# A nanobody interface with an Hpt domain from Neorhodopirellula lusitana

The starting design is a nanobody (VHH) modelled against a largely helical face of an Hpt domain-containing protein from Neorhodopirellula lusitana. All structures and binding outcomes described here are computed predictions, and none comes from an experiment.

Target sequence: MTDEMVQRFSVALARLAGDEDLLIAMATMVTDDAPEVIVRLEQQLEQTEMEEAAASAHKLKGMLSTFETDSPVAELEEVVHAARGGNSRQASESFQACRAPIHELLREIAALKN

Starting nanobody sequence: EVQLQESGGGLVQAGGSLRLSCAASGRTFLIDSMGWFRQAPGKEREFVAEINLNGGRTYYADSVKGRFTISRDNAKNTVYLQMNSLKPEDTAVYYCAADGYDFSGDYYWGQGTQVTVSS

Residues are numbered sequentially along each chain, not by an antibody scheme. On one side of the interface, the nanobody's framework residue F47 and CDR2 residues E50, R57 and Y59 cover a patch formed by target E77, E78, H81 and R84. In the middle, D99, G105 and Y107 of CDR3 hydrogen-bond to target H58, while D99 and the CDR1 residue D32 form salt bridges with target K61. Elsewhere in CDR3, Y101 lies against target R15, S65, T66 and T69, and F103 rests on target M29. Framework E44 sits near a like charge, target E51.

Each step applies a change to the current lead, the best design up to that point, and is judged against it.

## CDR2 and the surface around target H81

Step 1 makes the change E50->M, and predicted affinity falls. The glutamate lies against target H81, hydrogen-bonds to it and forms a salt bridge with target R84. Methionine has similar reach but no charge, and the model cannot place the variant reliably. The carboxylate's polar interactions are probably what is missed.

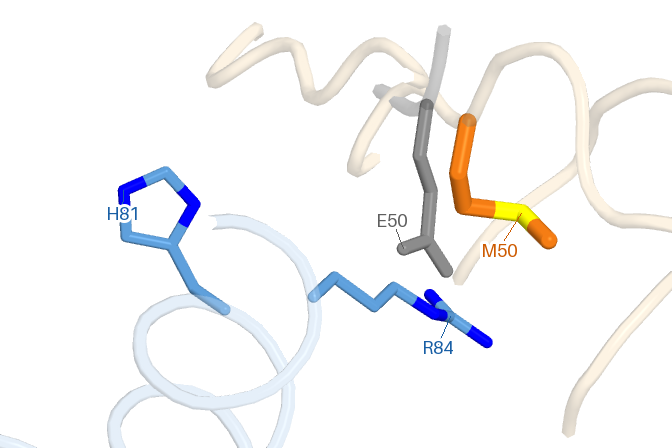
The E50->M change beside target H81 and R84, with the old side chain in gray, the new one in orange and target residues in blue. Dashes in these pictures mark polar contacts in a single prediction; the discussion ignores those that don't recur across predictions.

With R57->K in step 2, predicted affinity is essentially unchanged. Lysine preserves the salt bridge that arginine makes with target E78, suggesting that either long, positive side chain can serve here. The current lead keeps R57.

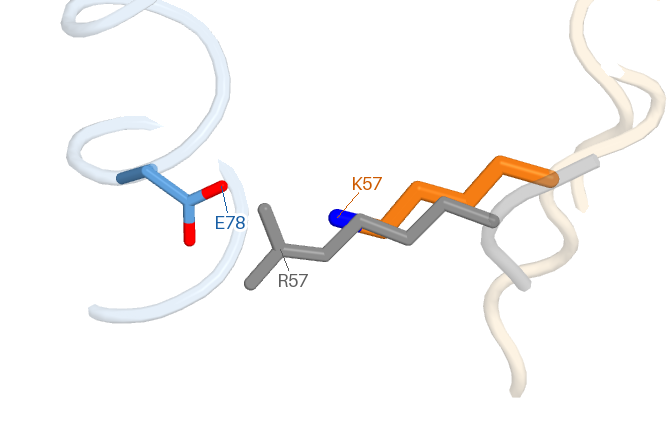
The R57->K change beside target E78.

Step 3, Y59->N, gives a design that is less likely to bind, by the model. The tyrosine covers target E77 and H81 and hydrogen-bonds to E78, whereas the variant has no dependable docked arrangement. Asparagine can form hydrogen bonds, but it is presumably too short to replace the ring's broad contact.

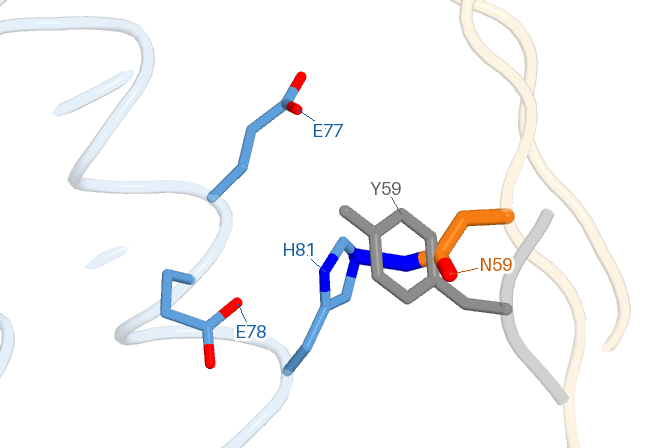
The Y59->N change with target E77, E78 and H81.

In step 4, G56->D raises predicted affinity. Neither residue makes a lasting contact with the target, and binder Y59 loses its hydrogen bond to target E78, so the contacts do not explain the gain. Replacing a flexible glycine might influence the shape of the loop. D56 is carried forward.

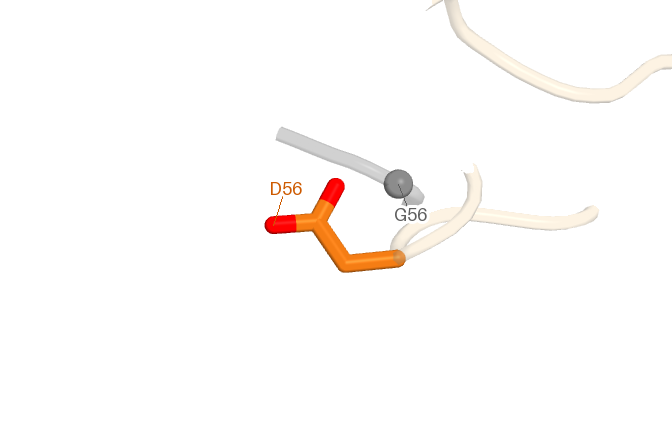
The G56->D change, with no target residue near enough to be drawn.

## CDR1, CDR3 and the surface around target H58

Step 5 introduces D32->Y, which is predicted to be damaging. In the current lead the aspartate only grazes target K61, yet with tyrosine the model finds no convincing way to seat the nanobody. A large ring may fit poorly here, or a negative charge near the lysine may help even without close contact.

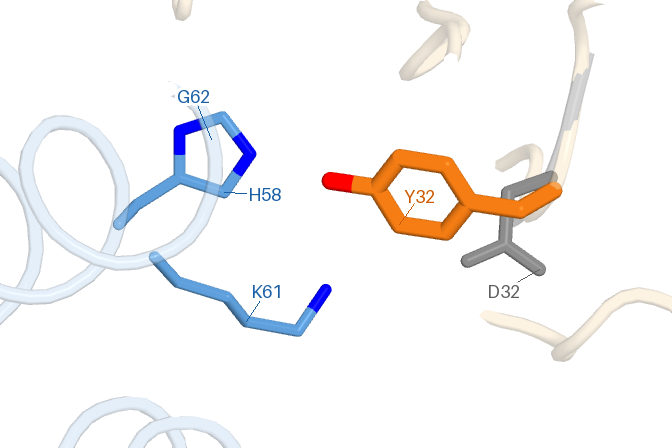
The D32->Y variant laid onto the earlier design's pose, with target H58, K61 and G62.

Predicted affinity is lower after step 6, Y107->F. The tyrosine leans on target H58 and hydrogen-bonds to target R84. Phenylalanine retains the ring and lacks only the hydroxyl, but the placement of the nanobody becomes uncertain. This points to the hydroxyl, and probably its bond to the arginine, as important.

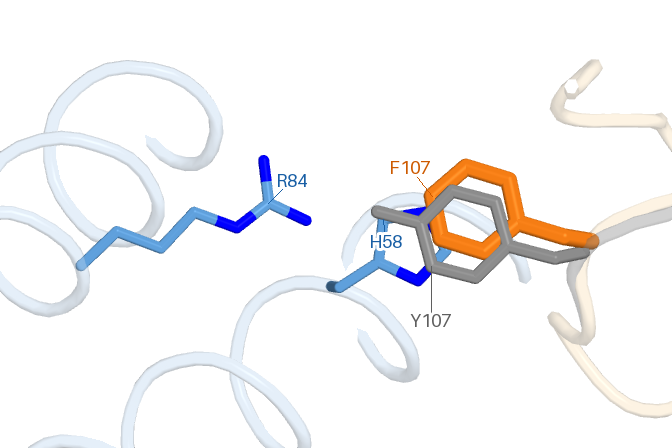
The Y107->F change with target H58 and R84.

The change in step 7, D99->E, is inferior by the score. Aspartate sits against target H58, hydrogen-bonds to it and pairs with target K61; the glutamate variant yields no reliable complex. Since the charge is the same, the extra methylene group likely moves the carboxylate out of position.

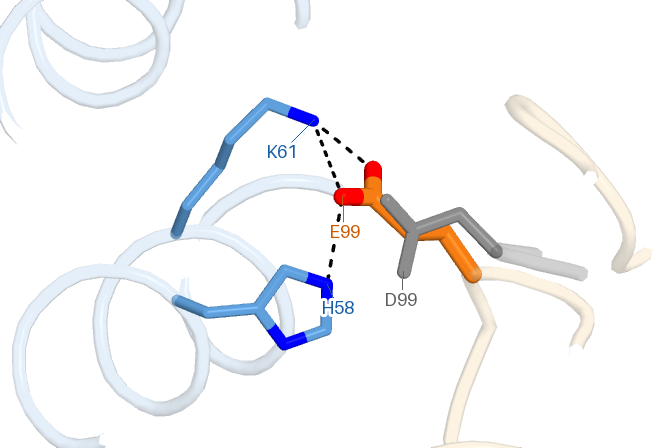
The D99->E change with target H58 and K61.

## The central residues of CDR3 and CDR2

Step 8 makes the change F103->V, and predicted affinity rises sharply. In the current lead, phenylalanine contacts target M26 and M29. Valine keeps both, adds target V30 and T66, and forms a backbone hydrogen bond to T66. Binder Y101 also gains packing against T66, and binder R57 against target E77. The smaller side chain may let the loop settle closer than the bulky ring allows. This variant becomes the current lead.

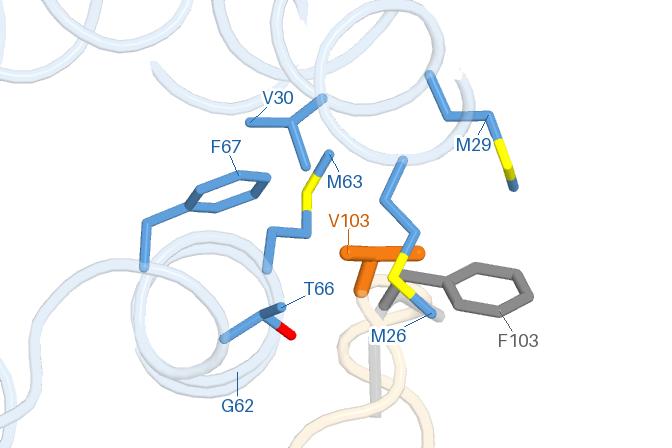
The F103->V change among target residues including M26, M29, V30 and T66.

N54->K, in step 9, is predicted to be tolerated, with no clear gain or loss. Neither side chain engages the target consistently, which fits a position outside the interface. Binder R57 loses its packing against target E77 at no evident cost. The current lead retains N54.

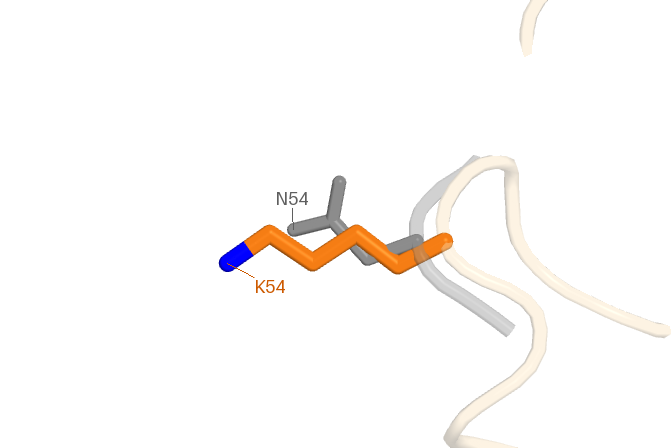
The N54->K change, with no target residue close enough to show.

In step 10, Y101->I makes the design far less likely to bind, by the model. Tyrosine spans target R15, S65, T66 and T69, with a backbone hydrogen bond to T66. Isoleucine reaches only R15 and T66 and loses that bond. The backbone bond from binder V103 to target T66 also disappears, as does the packing of binder R57 on target E77. The broad ring thus appears to help position the surrounding loop.

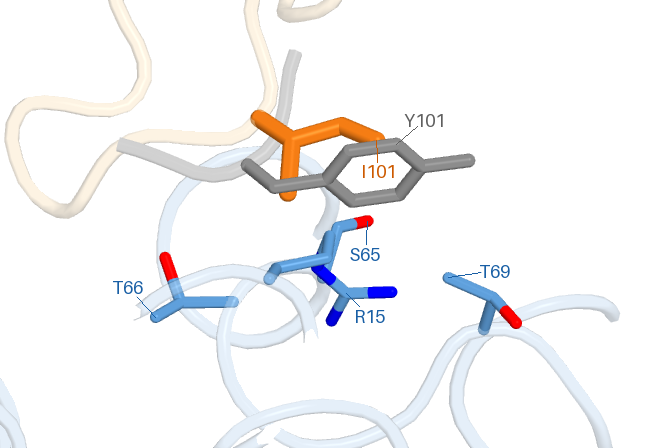
The Y101->I change with target R15, S65, T66 and T69.

Step 11, V103->Q, is superior by the score. Glutamine gives up valine's packing and backbone hydrogen bond, and merely brushes target M26. Binder Y101 no longer packs against target S65 and T66, while binder F29 gains a contact with target A17. These shifts suggest a somewhat different seating of the nanobody, but they do not readily explain the improvement. Q103 joins D56 in the current lead.

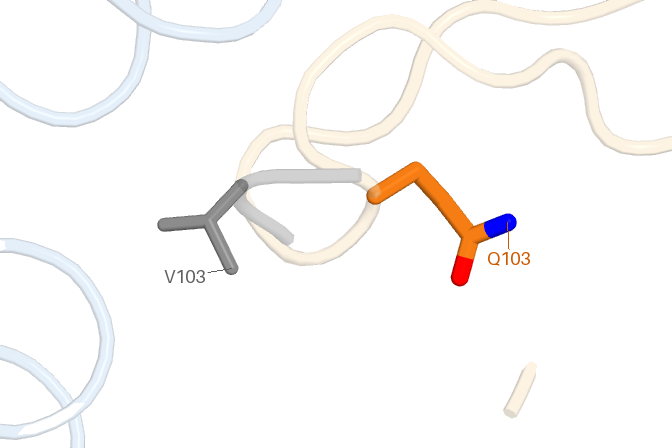
The V103->Q change, with the earlier binder laid onto the variant's pose and no target residue near enough to be drawn.

## Polar positions across the CDRs

Step 12 applies D32->Y to the lead that now carries Q103, and predicted affinity falls steeply. The aspartate makes only glancing contact with target K61 and S65, and the tyrosine variant again cannot be placed with confidence. A loss in both backgrounds suggests that this position needs small size, negative charge or both, however light its contacts look.

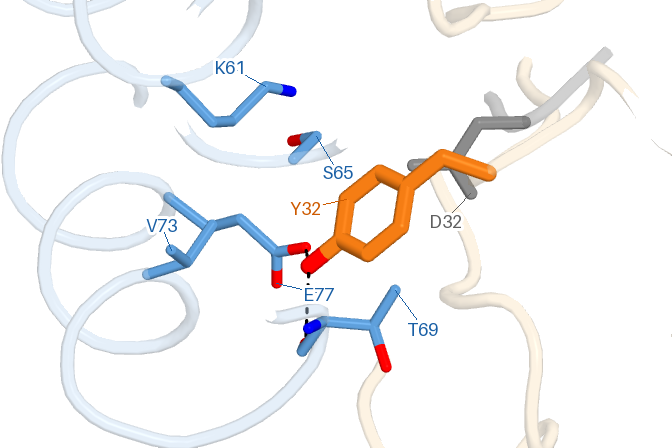
The D32->Y change with target K61, S65, T69, V73 and E77.

Y59->L in step 13 is predicted to be severely damaging. Tyrosine now hydrogen-bonds to target E77 and lies across E77 and H81, while leucine retains only the H81 contact. Binder F47 also loses its packing on that histidine, and binder E50 its hydrogen bond to it. E50 is no longer close to the like charge of target E77, but any relief is evidently insufficient. Together with step 3, this suggests that neither a small polar group nor aliphatic bulk replaces a ring bearing a hydroxyl.

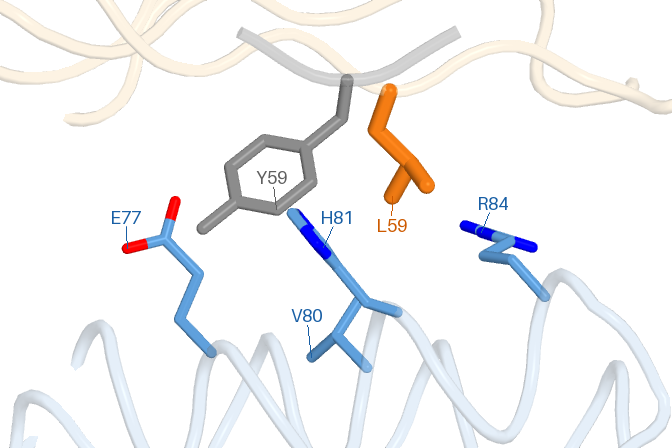
The Y59->L change with target E77, V80, H81 and R84.

Step 14 repeats N54->K on the current lead, and predicted affinity stays about level. As before, neither asparagine nor lysine holds a stable contact with the target, so the added charge seems to have no partner. The change is not kept.

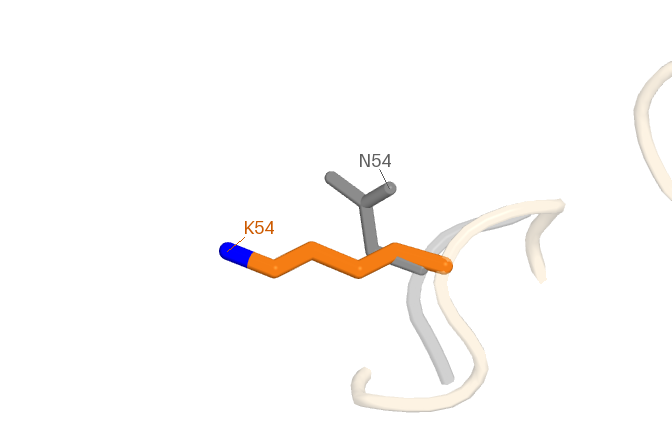
The N54->K change, with no target residue within drawing range.

After D99->N in step 15, predicted affinity is much lower. Aspartate presses against target H58 and hydrogen-bonds to it, whereas the similarly sized but neutral asparagine hardly meets it. As in step 13, binder F47 loses its packing on target H81, and binder E50 loses its bond to H81 and its proximity to target E77. New packing of binder F29 on target L16, and of binder Y101 on target S65 and T66, does not compensate. Read with step 7, this implies that position 99 needs both the charge and the short reach of aspartate.

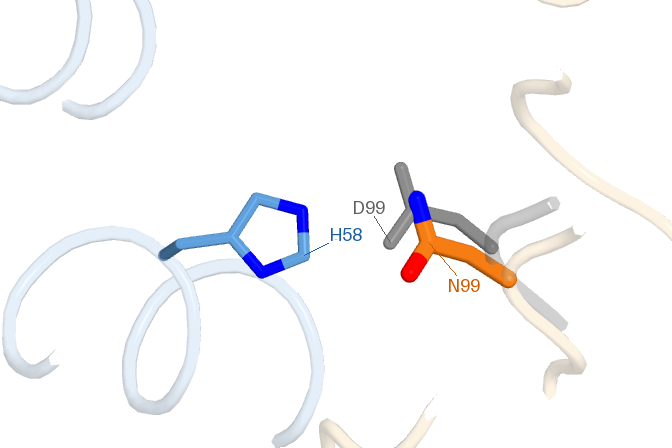
The D99->N change beside target H58.

Step 16, D106->V, is about equal to the current lead by the score. The aspartate's salt bridge with target K59 gives way to a faint contact from valine, while binder S104 gains packing against target M63. The two effects may offset each other, or the salt bridge may contribute little. D106 stays.

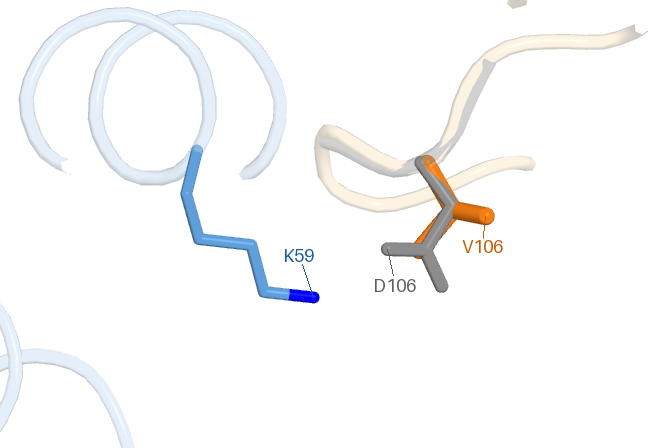
The D106->V change beside target K59.

## The whole interface

The best design overall is the one from step 11, which differs from the start by G56->D + F103->Q, the latter reached by way of valine. Its predicted affinity is far higher than that of the starting design, and its interface is modelled with confidence.

Final nanobody sequence: EVQLQESGGGLVQAGGSLRLSCAASGRTFLIDSMGWFRQAPGKEREFVAEINLNGDRTYYADSVKGRFTISRDNAKNTVYLQMNSLKPEDTAVYYCAADGYDQSGDYYWGQGTQVTVSS

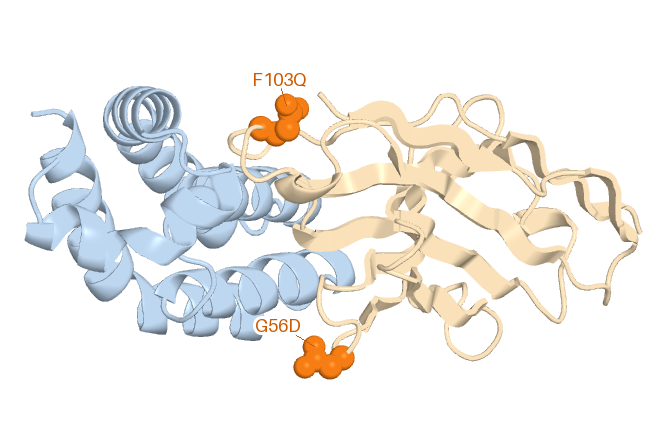
The whole final complex, with the target in pale blue, the binder in pale orange and the side chains that differ from the start as orange spheres.

The predictions favor a binder that meets target H58, H81 and R84 with precisely placed acidic and aromatic groups. At target H58, this means a short carboxylate at binder position 99 and a tyrosine at 107, which also bonds to target R84. At target H81, it means glutamate at binder position 50 and tyrosine at 59, alongside the untested framework residue F47. Tyrosine is also strongly preferred to isoleucine at binder position 101, next to target R15 and T66. Even conservative substitutions are best avoided at 99 and 107, as is tyrosine in place of the small, acidic D32.

The predicted gains lie outside these anchors. Binder position 103 favors glutamine over valine and both over phenylalanine, so the nearby target methionines do not appear to call for a large hydrophobic ring. Position 56 favors aspartate over glycine despite having no steady target contact. The model is more permissive elsewhere on the binder, accepting arginine or lysine at 57, asparagine or lysine at 54, and aspartate or valine at 106.